The target is a PilZ domain-containing protein from a Gammaproteobacteria bacterium, possibly just one domain of it.

Target sequence: MEKRWNERKQIQINAMINSTETLISGKTDNIGMGGMYLKIAPGINIHSQHTISVSLSDGDDTVTFKSRIIRVDNDGLALKFADYSPEMLGMLRKLLMDEVDTRARLN

Starting nanobody: QVQLQESGGGLVQAGGSLRLSCAASGSISSSNLVGWYRQAPGKEREQVAGILGRSLTNYADSVKGRFTISRDNDTVYLQMNSLKPEDTAVYYCAAALREDEVITPRSDYWGQGTQVTVSS

Structure prediction before any mutation:
């Protein structure tokens, strides 16, 4: 149970990050139930512990992931999700169920 | 040289609506990333909303559900509904010049700003 909540899927989805000072384009590197890692242009000055909004597309719809910045790397951000919405949970389940297909053969 | 021009600001009562426009001269659409910012007296400039391409949008928490950003060719709009006195500020639009895809308070392509004043 805990292991499924910590699992991350390696997937590249275009992302837009909206923070109090900076609007940034980037891509996911990985995403799980509790957070994601975003790749962004190097050298962007952004502060950890800020709450930001990250918009992702599932092809047809935009889903916004309210997130807290946990760590700022030179070319990436580690994010923890907050304020889960039905749309957000729906997208996460859709993305992460593809990781479970090989396990589902045992069930 | 790309120039940005905001319009649509003014004085409105709380609960009212305004629609801001950001028009560009030249090739702003090639940048794909456009944002609205605001600055109230005595405060730092803050992001309000952003749009990447035609449809990928993002909003500041303080305006989510009340403001809508949209785009039509080289014009970007901010529809502001259910306005509050706290929304009083000069509103600026900005665009990323290149594929570096970052807009900061010191970005290269700022407009001149349009005043929005919301009275109680």
């Amino acid at each position: 149970m805990e292991k499924r909540w910590n699992e991350r899927k390696q997937i590249q989805i275009n992302a837009m990050i909206n923070s109090t000072e900076t609007l940034i384009s980037g891509k996911t590197d990985n995403i799980g139930m509790g957070g994601m890692y975003l790749k962004i242009a190097p050298g962007i000055n952004i502060h950890s512990q800020h709450t930001i909004s990250v918009s992702l597309s599932d092809g047809d719809d935009t889903v916004t992931f309210k997130s807290r910045i946990i760590r700022v790397d030179n070319d990436g951000l580690a994010l923890k999700f907050a304020d889960y919405s039905p749309e957000m949970l729906g997208m996460l389940r859709k993305l992460l169920m593809d990781e479970v297909d090989t396990r589902a053969r045992l069930n | 040289q790309v120039q940005l021009q905001e319009s649509g600001g003014g004085l409105v009562q709380a609960g009212g609506s305004l629609r801001l426009s950001c028009a560009a001269s030249g090739s702003i659409s090639s940048s794909n990333l456009v944002g609205w910012y605001r600055q109230a007296p005595g405060k730092e400039r803050e992001q309000v909303a952003g749009i990447l391409g035609r449809s990928l949008t993002n909003y500041a928490d303080s305006v989510k559900g009340r403001f809508t950003i949209s785009r039509d060719n080289d014009t970007v709009y901010l529809q502001m509904n259910s306005l509050k006195p706290e929304d009083t500020a000069v509103y600026y639009c900005a665009a990323a010049l290149r594929e570096d895809e970052v807009i900061t308070p010191r970005s290269d392509y700022w407009g001149q700003g349009t005043q929005v004043t919301v009275s109680s």

The site lay mostly on target strands, around N14, A15, M16, N18, T22 to G26, S55 to S57 and T62, with E21 and I44 in loops. Numbering is sequential along each chain, with no antibody scheme. All structures and outcomes here were computed from predicted interfaces, and none was measured. Each round mutated the parent, meaning the best nanobody so far.

Round 1 was L33→G + L56→F. Binder L33 in CDR1 rested on target M16 and L23, and binder L56 in CDR2 on target A15, M16, S55 and T62. For this variant, predicted binding deteriorated sharply. No reliable pose emerged. Glycine may have left a hydrophobic gap, or phenylalanine may have crowded the strands.

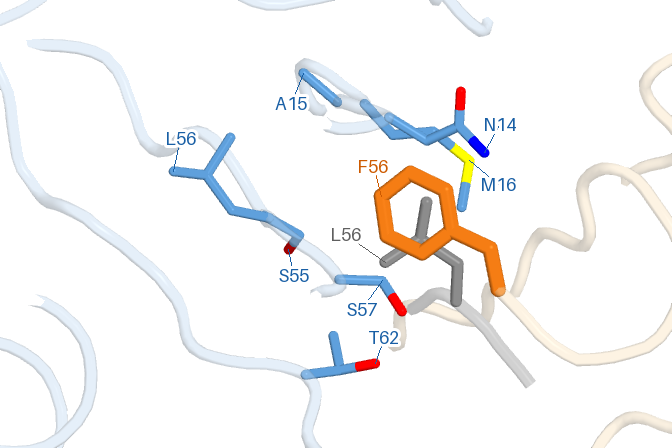
L56→F near target A15, M16, S55 and T62, with the old side chain gray, the new one orange and target residues blue. Dashes in these pictures mark polar contacts in a single prediction; the text goes by what most predictions agree on, which may be fewer bonds.

Round 2 tried L33→H + N58→E, replacing the same leucine and a CDR2 asparagine lying against target M16, N18 and S55. What happened to modelled binding was that it went far down. The complex could not be placed confidently, perhaps because a polar ring and an acid both suited the area around target M16 poorly.

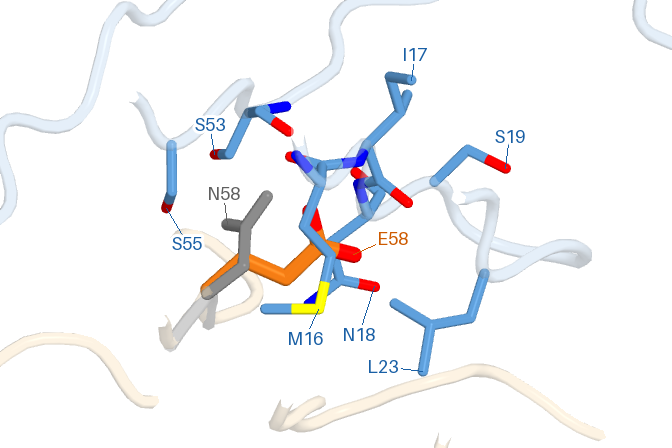
N58→E laid onto the parent's pose, near target M16, N18 and S55.

Round 3 made S55→L + L56→V in CDR2. Binder S55 only grazed target T62, while binder L56 covered target A15, M16, S55 and T62. Under these mutations, the predicted interface became stronger, and this became the parent. The backbone of L55 hydrogen-bonded to target T62, V56 kept target M16 and S55, and binder L52 gained target A15. The smaller valine may have let the loop settle closer.

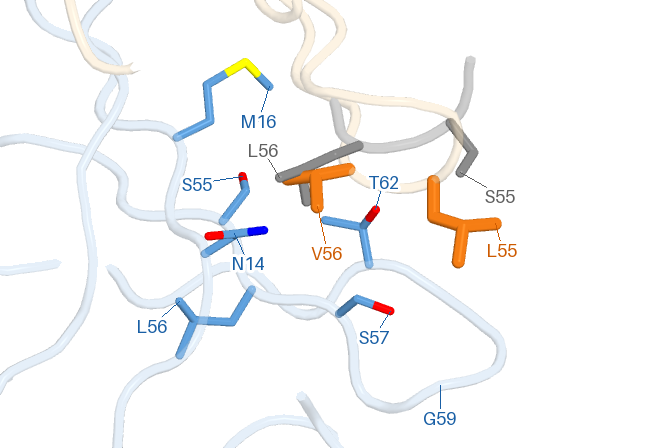
S55→L + L56→V near target M16, S55 and T62.

Round 4 was L33→A + L55→K. Binder L33 now contacted target M16, L23, I24 and S25, and L55 made the backbone bond to target T62. Following the change, the modelled complex was much less stable and had no dependable pose. Alanine probably could not fill leucine's space, though the lysine may also have contributed.

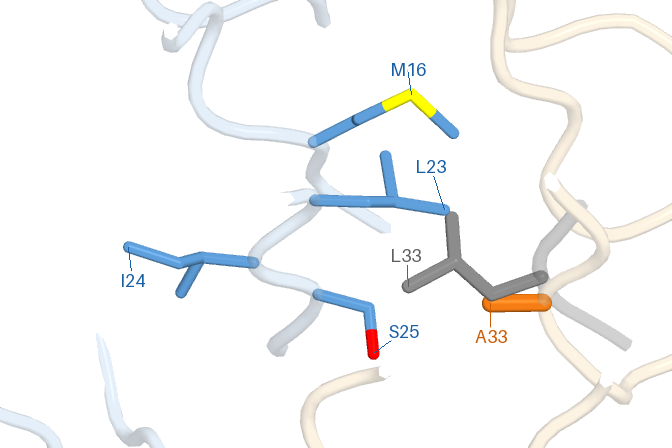
L33→A facing target M16, L23, I24 and S25.

Round 5 paired V34→D + N58→A. V34 in CDR1 brushed target L23, and binder N58 hydrogen-bonded to target N18 and S55. With these applied, predicted binding was greatly reduced. No convincing pose was found. Alanine cannot make those side-chain bonds, and aspartate may have disturbed a position that usually faces the nanobody's core.

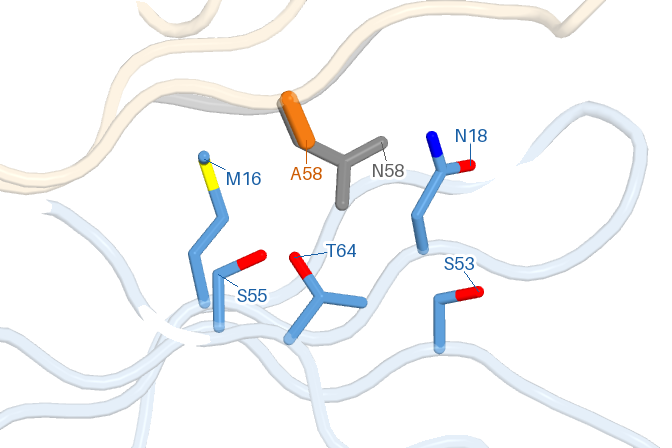
N58→A laid onto the parent's pose, near target M16, N18 and S55.

Round 6 made I51→V + L52→R in CDR2. I51 hardly reached target M16, whereas L52 sat against target N14, A15, M16 and S25. For this variant, computed binding deteriorated badly, leaving the pose uncertain. A long, charged side chain in leucine's close-packed spot seemed the likelier cause.

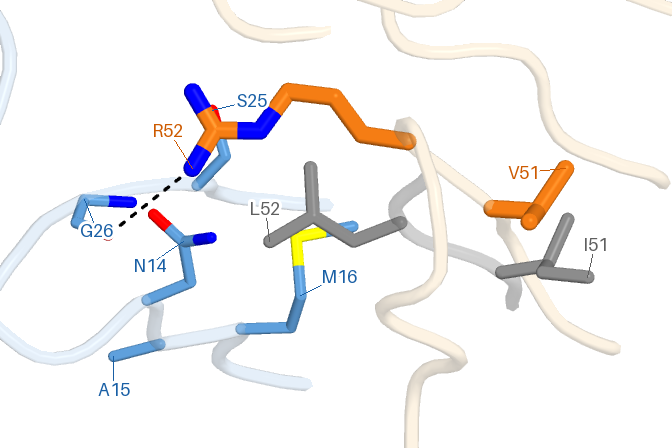
I51→V + L52→R near target N14, A15, M16 and S25.

Round 7 was S31→F + E101→G. S31 in CDR1 had no consistent target contact, and E101 in CDR3 made a backbone-to-backbone hydrogen bond with target S25. Predicted binding went up, and both mutations were carried forward. G101 kept that bond, F31 made no lasting contact, and binder N58 picked up packing on target M16. The glutamate side chain was apparently dispensable, but the contacts did not establish which mutation helped.

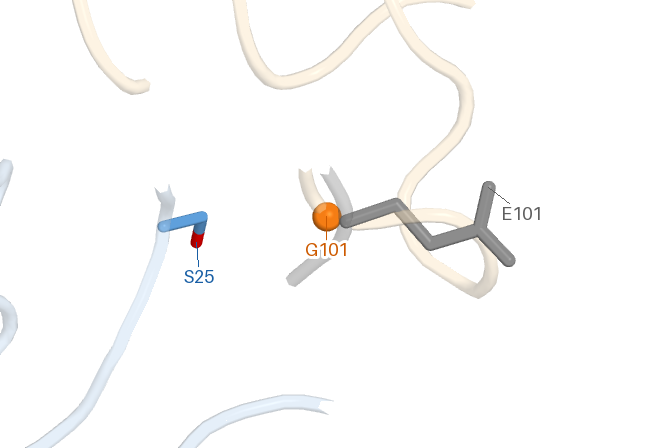
E101→G beside target S25.

Round 8 tried T57→R + R106→N. T57 in CDR2 lightly touched target M16, S55 and T62, while R106 in CDR3 had no regular partner. Under this pair, the modelled interface became stronger, giving a new parent. R57 bonded to target T62 through its backbone, and N106 made no steady contact. Better seating of CDR2 was a plausible reason, since no salt bridge appeared.

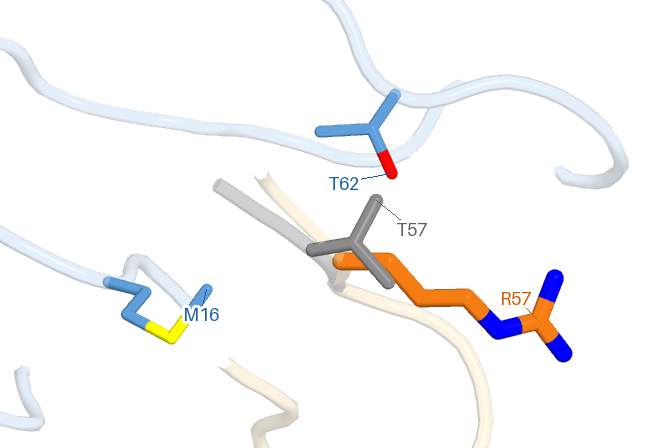
T57→R near target M16 and T62.

Round 9 was V56→A + R57→E. Binder V56 lay on target N14, M16 and S55, next to R57's bond to target T62. Following these mutations, the predicted complex was far less stable. Both new residues only skimmed the target, the backbone bonds from binder positions 55 and 57 disappeared, and L52 lost target A15. CDR2 seemed to have loosened as a unit, which an extra backbone bond from G101 to target S25 did not offset.

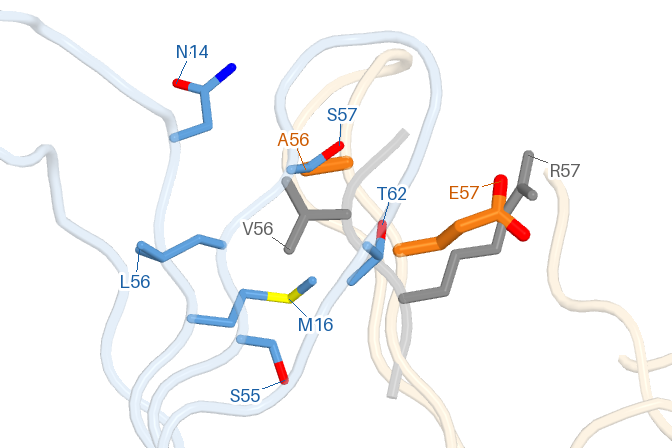
V56→A + R57→E near target M16, S55, S57 and T62.

Round 10 combined L52→F + G101→E. Binder L52 contacted target N14, A15, M16 and S25, and G101 paired with the target S25 backbone. With these applied, binding was predicted to be much reduced. Both replacements kept the same partners, so the contacts did not explain the drop. The ring's bulk or the returning acid could have been responsible.

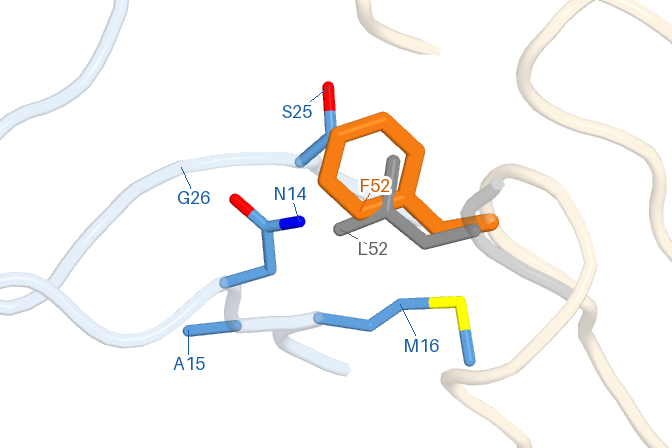
L52→F against target N14, A15, M16 and S25.

Round 11 made T104→S + P105→R in CDR3. T104 grazed target E21 and T22, and P105 leaned on target E21. For this variant, predicted binding persisted about unchanged, and the parent was kept. R105 formed a salt bridge with target E21, binder Y37 bonded to that residue's backbone, and binder E44 no longer sat near its like charge. Those gains may have been cancelled by losing proline's rigidity, or by the cost of drawing charges out of water.

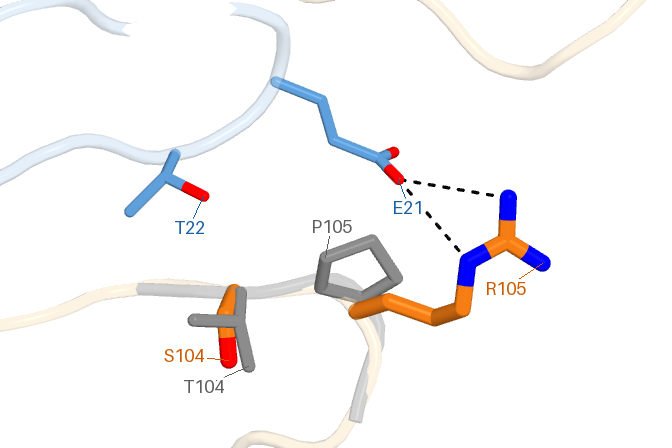
T104→S + P105→R near target E21 and T22.

Round 12 was I51→W + R57→Y, replacing a marginal contact with target M16 and a residue backbone-bonded to target T62. Computed binding went steeply down, with no trustworthy pose. Two large rings may have distorted CDR2, particularly at position 51, which normally points inward.

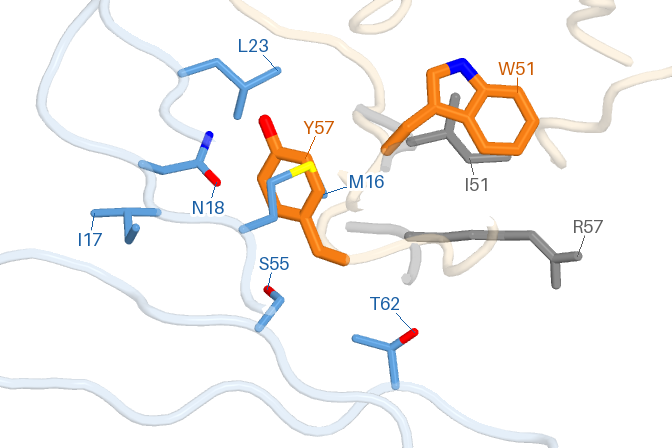
I51→W + R57→Y laid onto the parent's pose, near target M16, S55 and T62.

Round 13 tried D100→Y + G101→R in CDR3. D100 just reached target A41 and I44, and G101 held the backbone bond to target S25. Under these mutations, the predicted interface became much weaker. R101 kept the bond and added packing on target S25, while Y100 found no stable partner. The contacts gave no clear reason, though the loop's preferred shape may have changed.

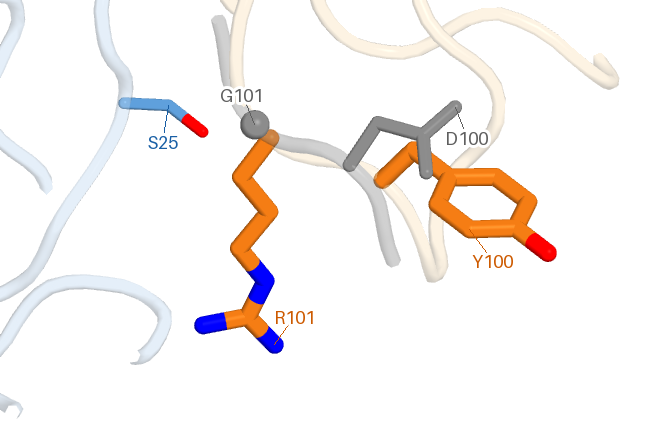
D100→Y + G101→R near target S25.

Round 14 was G50→D + L52→K. Binder G50 sat at the edge of contact with target M16 and L23, and L52 covered target N14, A15, M16 and S25. Following the change, the modelled complex was far less stable and its pose unresolved. Burying two charges beside target M16 was probably costly.

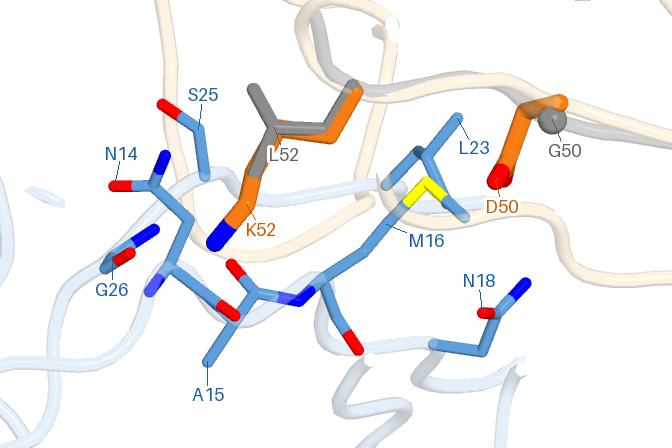
G50→D + L52→K laid onto the parent's pose, near target A15, M16, L23 and S25.

Round 15 paired L33→V + P105→H. Binder L33 spanned target M16 and L23 to S25, and P105 rested on target E21. With these applied, expected binding was heavily reduced. V33 reached only target L23, H105 scarcely met target E21, and binder I103 lost its packing on target L23, although G101 gained a backbone bond to target S25. Valine was probably too short to hold this hydrophobic cluster together.

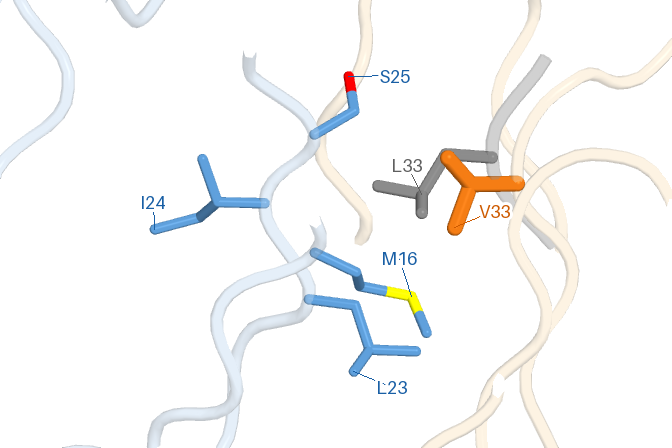
L33→V facing target M16, L23, I24 and S25.

Round 16 made L52→F + R57→T, changing the leucine on target N14, A15, M16 and S25 and the arginine bonded to target T62. For this variant, predicted binding deteriorated. F52 again kept leucine's partners, while T57 lost the backbone bond. That supported a role for arginine in round 8, although phenylalanine could have shared the blame.

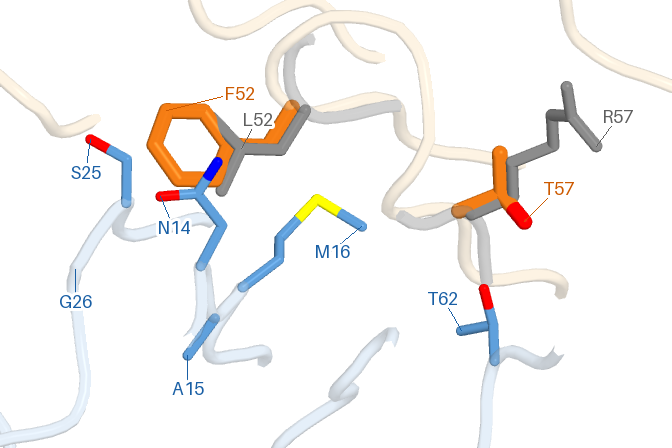
L52→F + R57→T near target A15, M16, S25 and T62.

Round 17 was L33→I + L52→N, replacing two leucines that shared target M16 and S25. Modelled binding went down a long way. I33 kept its partners, and N52 hydrogen-bonded to target S25 and the A15 backbone. However, the pose shifted, breaking both CDR2 backbone bonds to target T62 and binder N58's bond to target N18. The new polar contacts may have pulled the loop out of position.

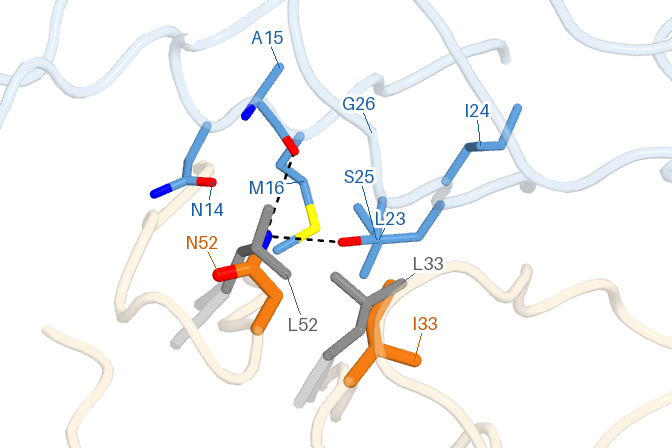
L33→I + L52→N near target A15, M16, L23 and S25.

Round 18 tried L33→M + L55→I. Binder L33 lay across target M16 and L23 to S25, and L55 was backbone-bonded to target T62. Under this pair, the predicted interface became weaker. All those contacts survived, so the cause may have been subtler, such as methionine's flexibility or isoleucine's branching next to the backbone.

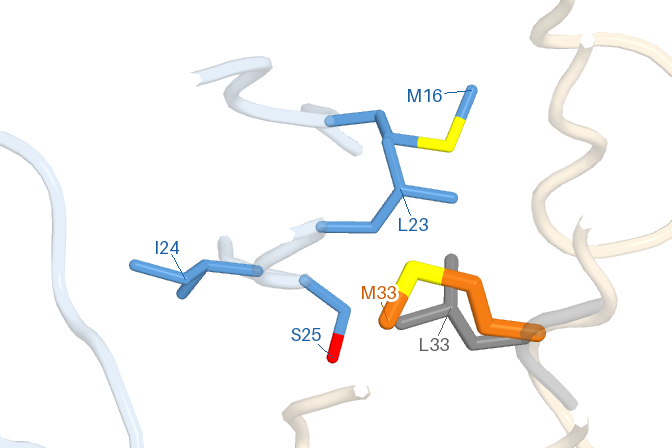
L33→M against target M16, L23, I24 and S25.

The best design overall came from round 8 and carried S31→F + S55→L + L56→V + T57→R + E101→G + R106→N. It had a confidently modelled interface and was predicted to bind far better than the start.

Best sequence: QVQLQESGGGLVQAGGSLRLSCAASGSISSFNLVGWYRQAPGKEREQVAGILGRLVRNYADSVKGRFTISRDNDTVYLQMNSLKPEDTAVYYCAAALREDGVITPNSDYWGQGTQVTVSS

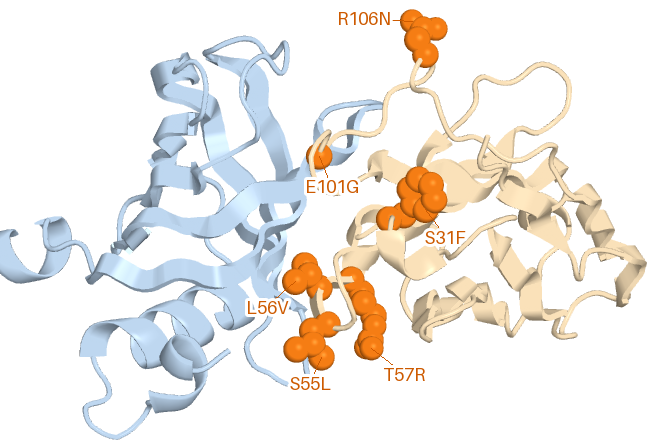
The whole complex, with the target pale blue, the nanobody pale orange and the side chains that differ from the start as orange spheres.

Mutations always came in pairs, so preferences at single positions remain inferences. The predictions favored leucine at binder 33 and 52, covering target M16 and its neighbors on both strands. Every variant that replaced either one fared worse, whether the substitute was small, charged, aromatic or similarly hydrophobic. In CDR2 they favored L55 and R57 with their backbones bonded to target T62, a compact V56 between them, and an amide at N58 for target N18 and S55, with framework Q47 also bonding to target N18.

In CDR3, the predictions favored backbone pairing of G101 and I103 with target S25 and L23, hydrophobic side chains at 102 and 103 against target I24, I44 and L23, and no side chain at 101. A salt bridge to target E21 brought no net gain. The changes to avoid were charges near target M16, shorter side chains at the hydrophobic contacts, and new hydrogen bonds that came at the cost of CDR2's hold on target T62.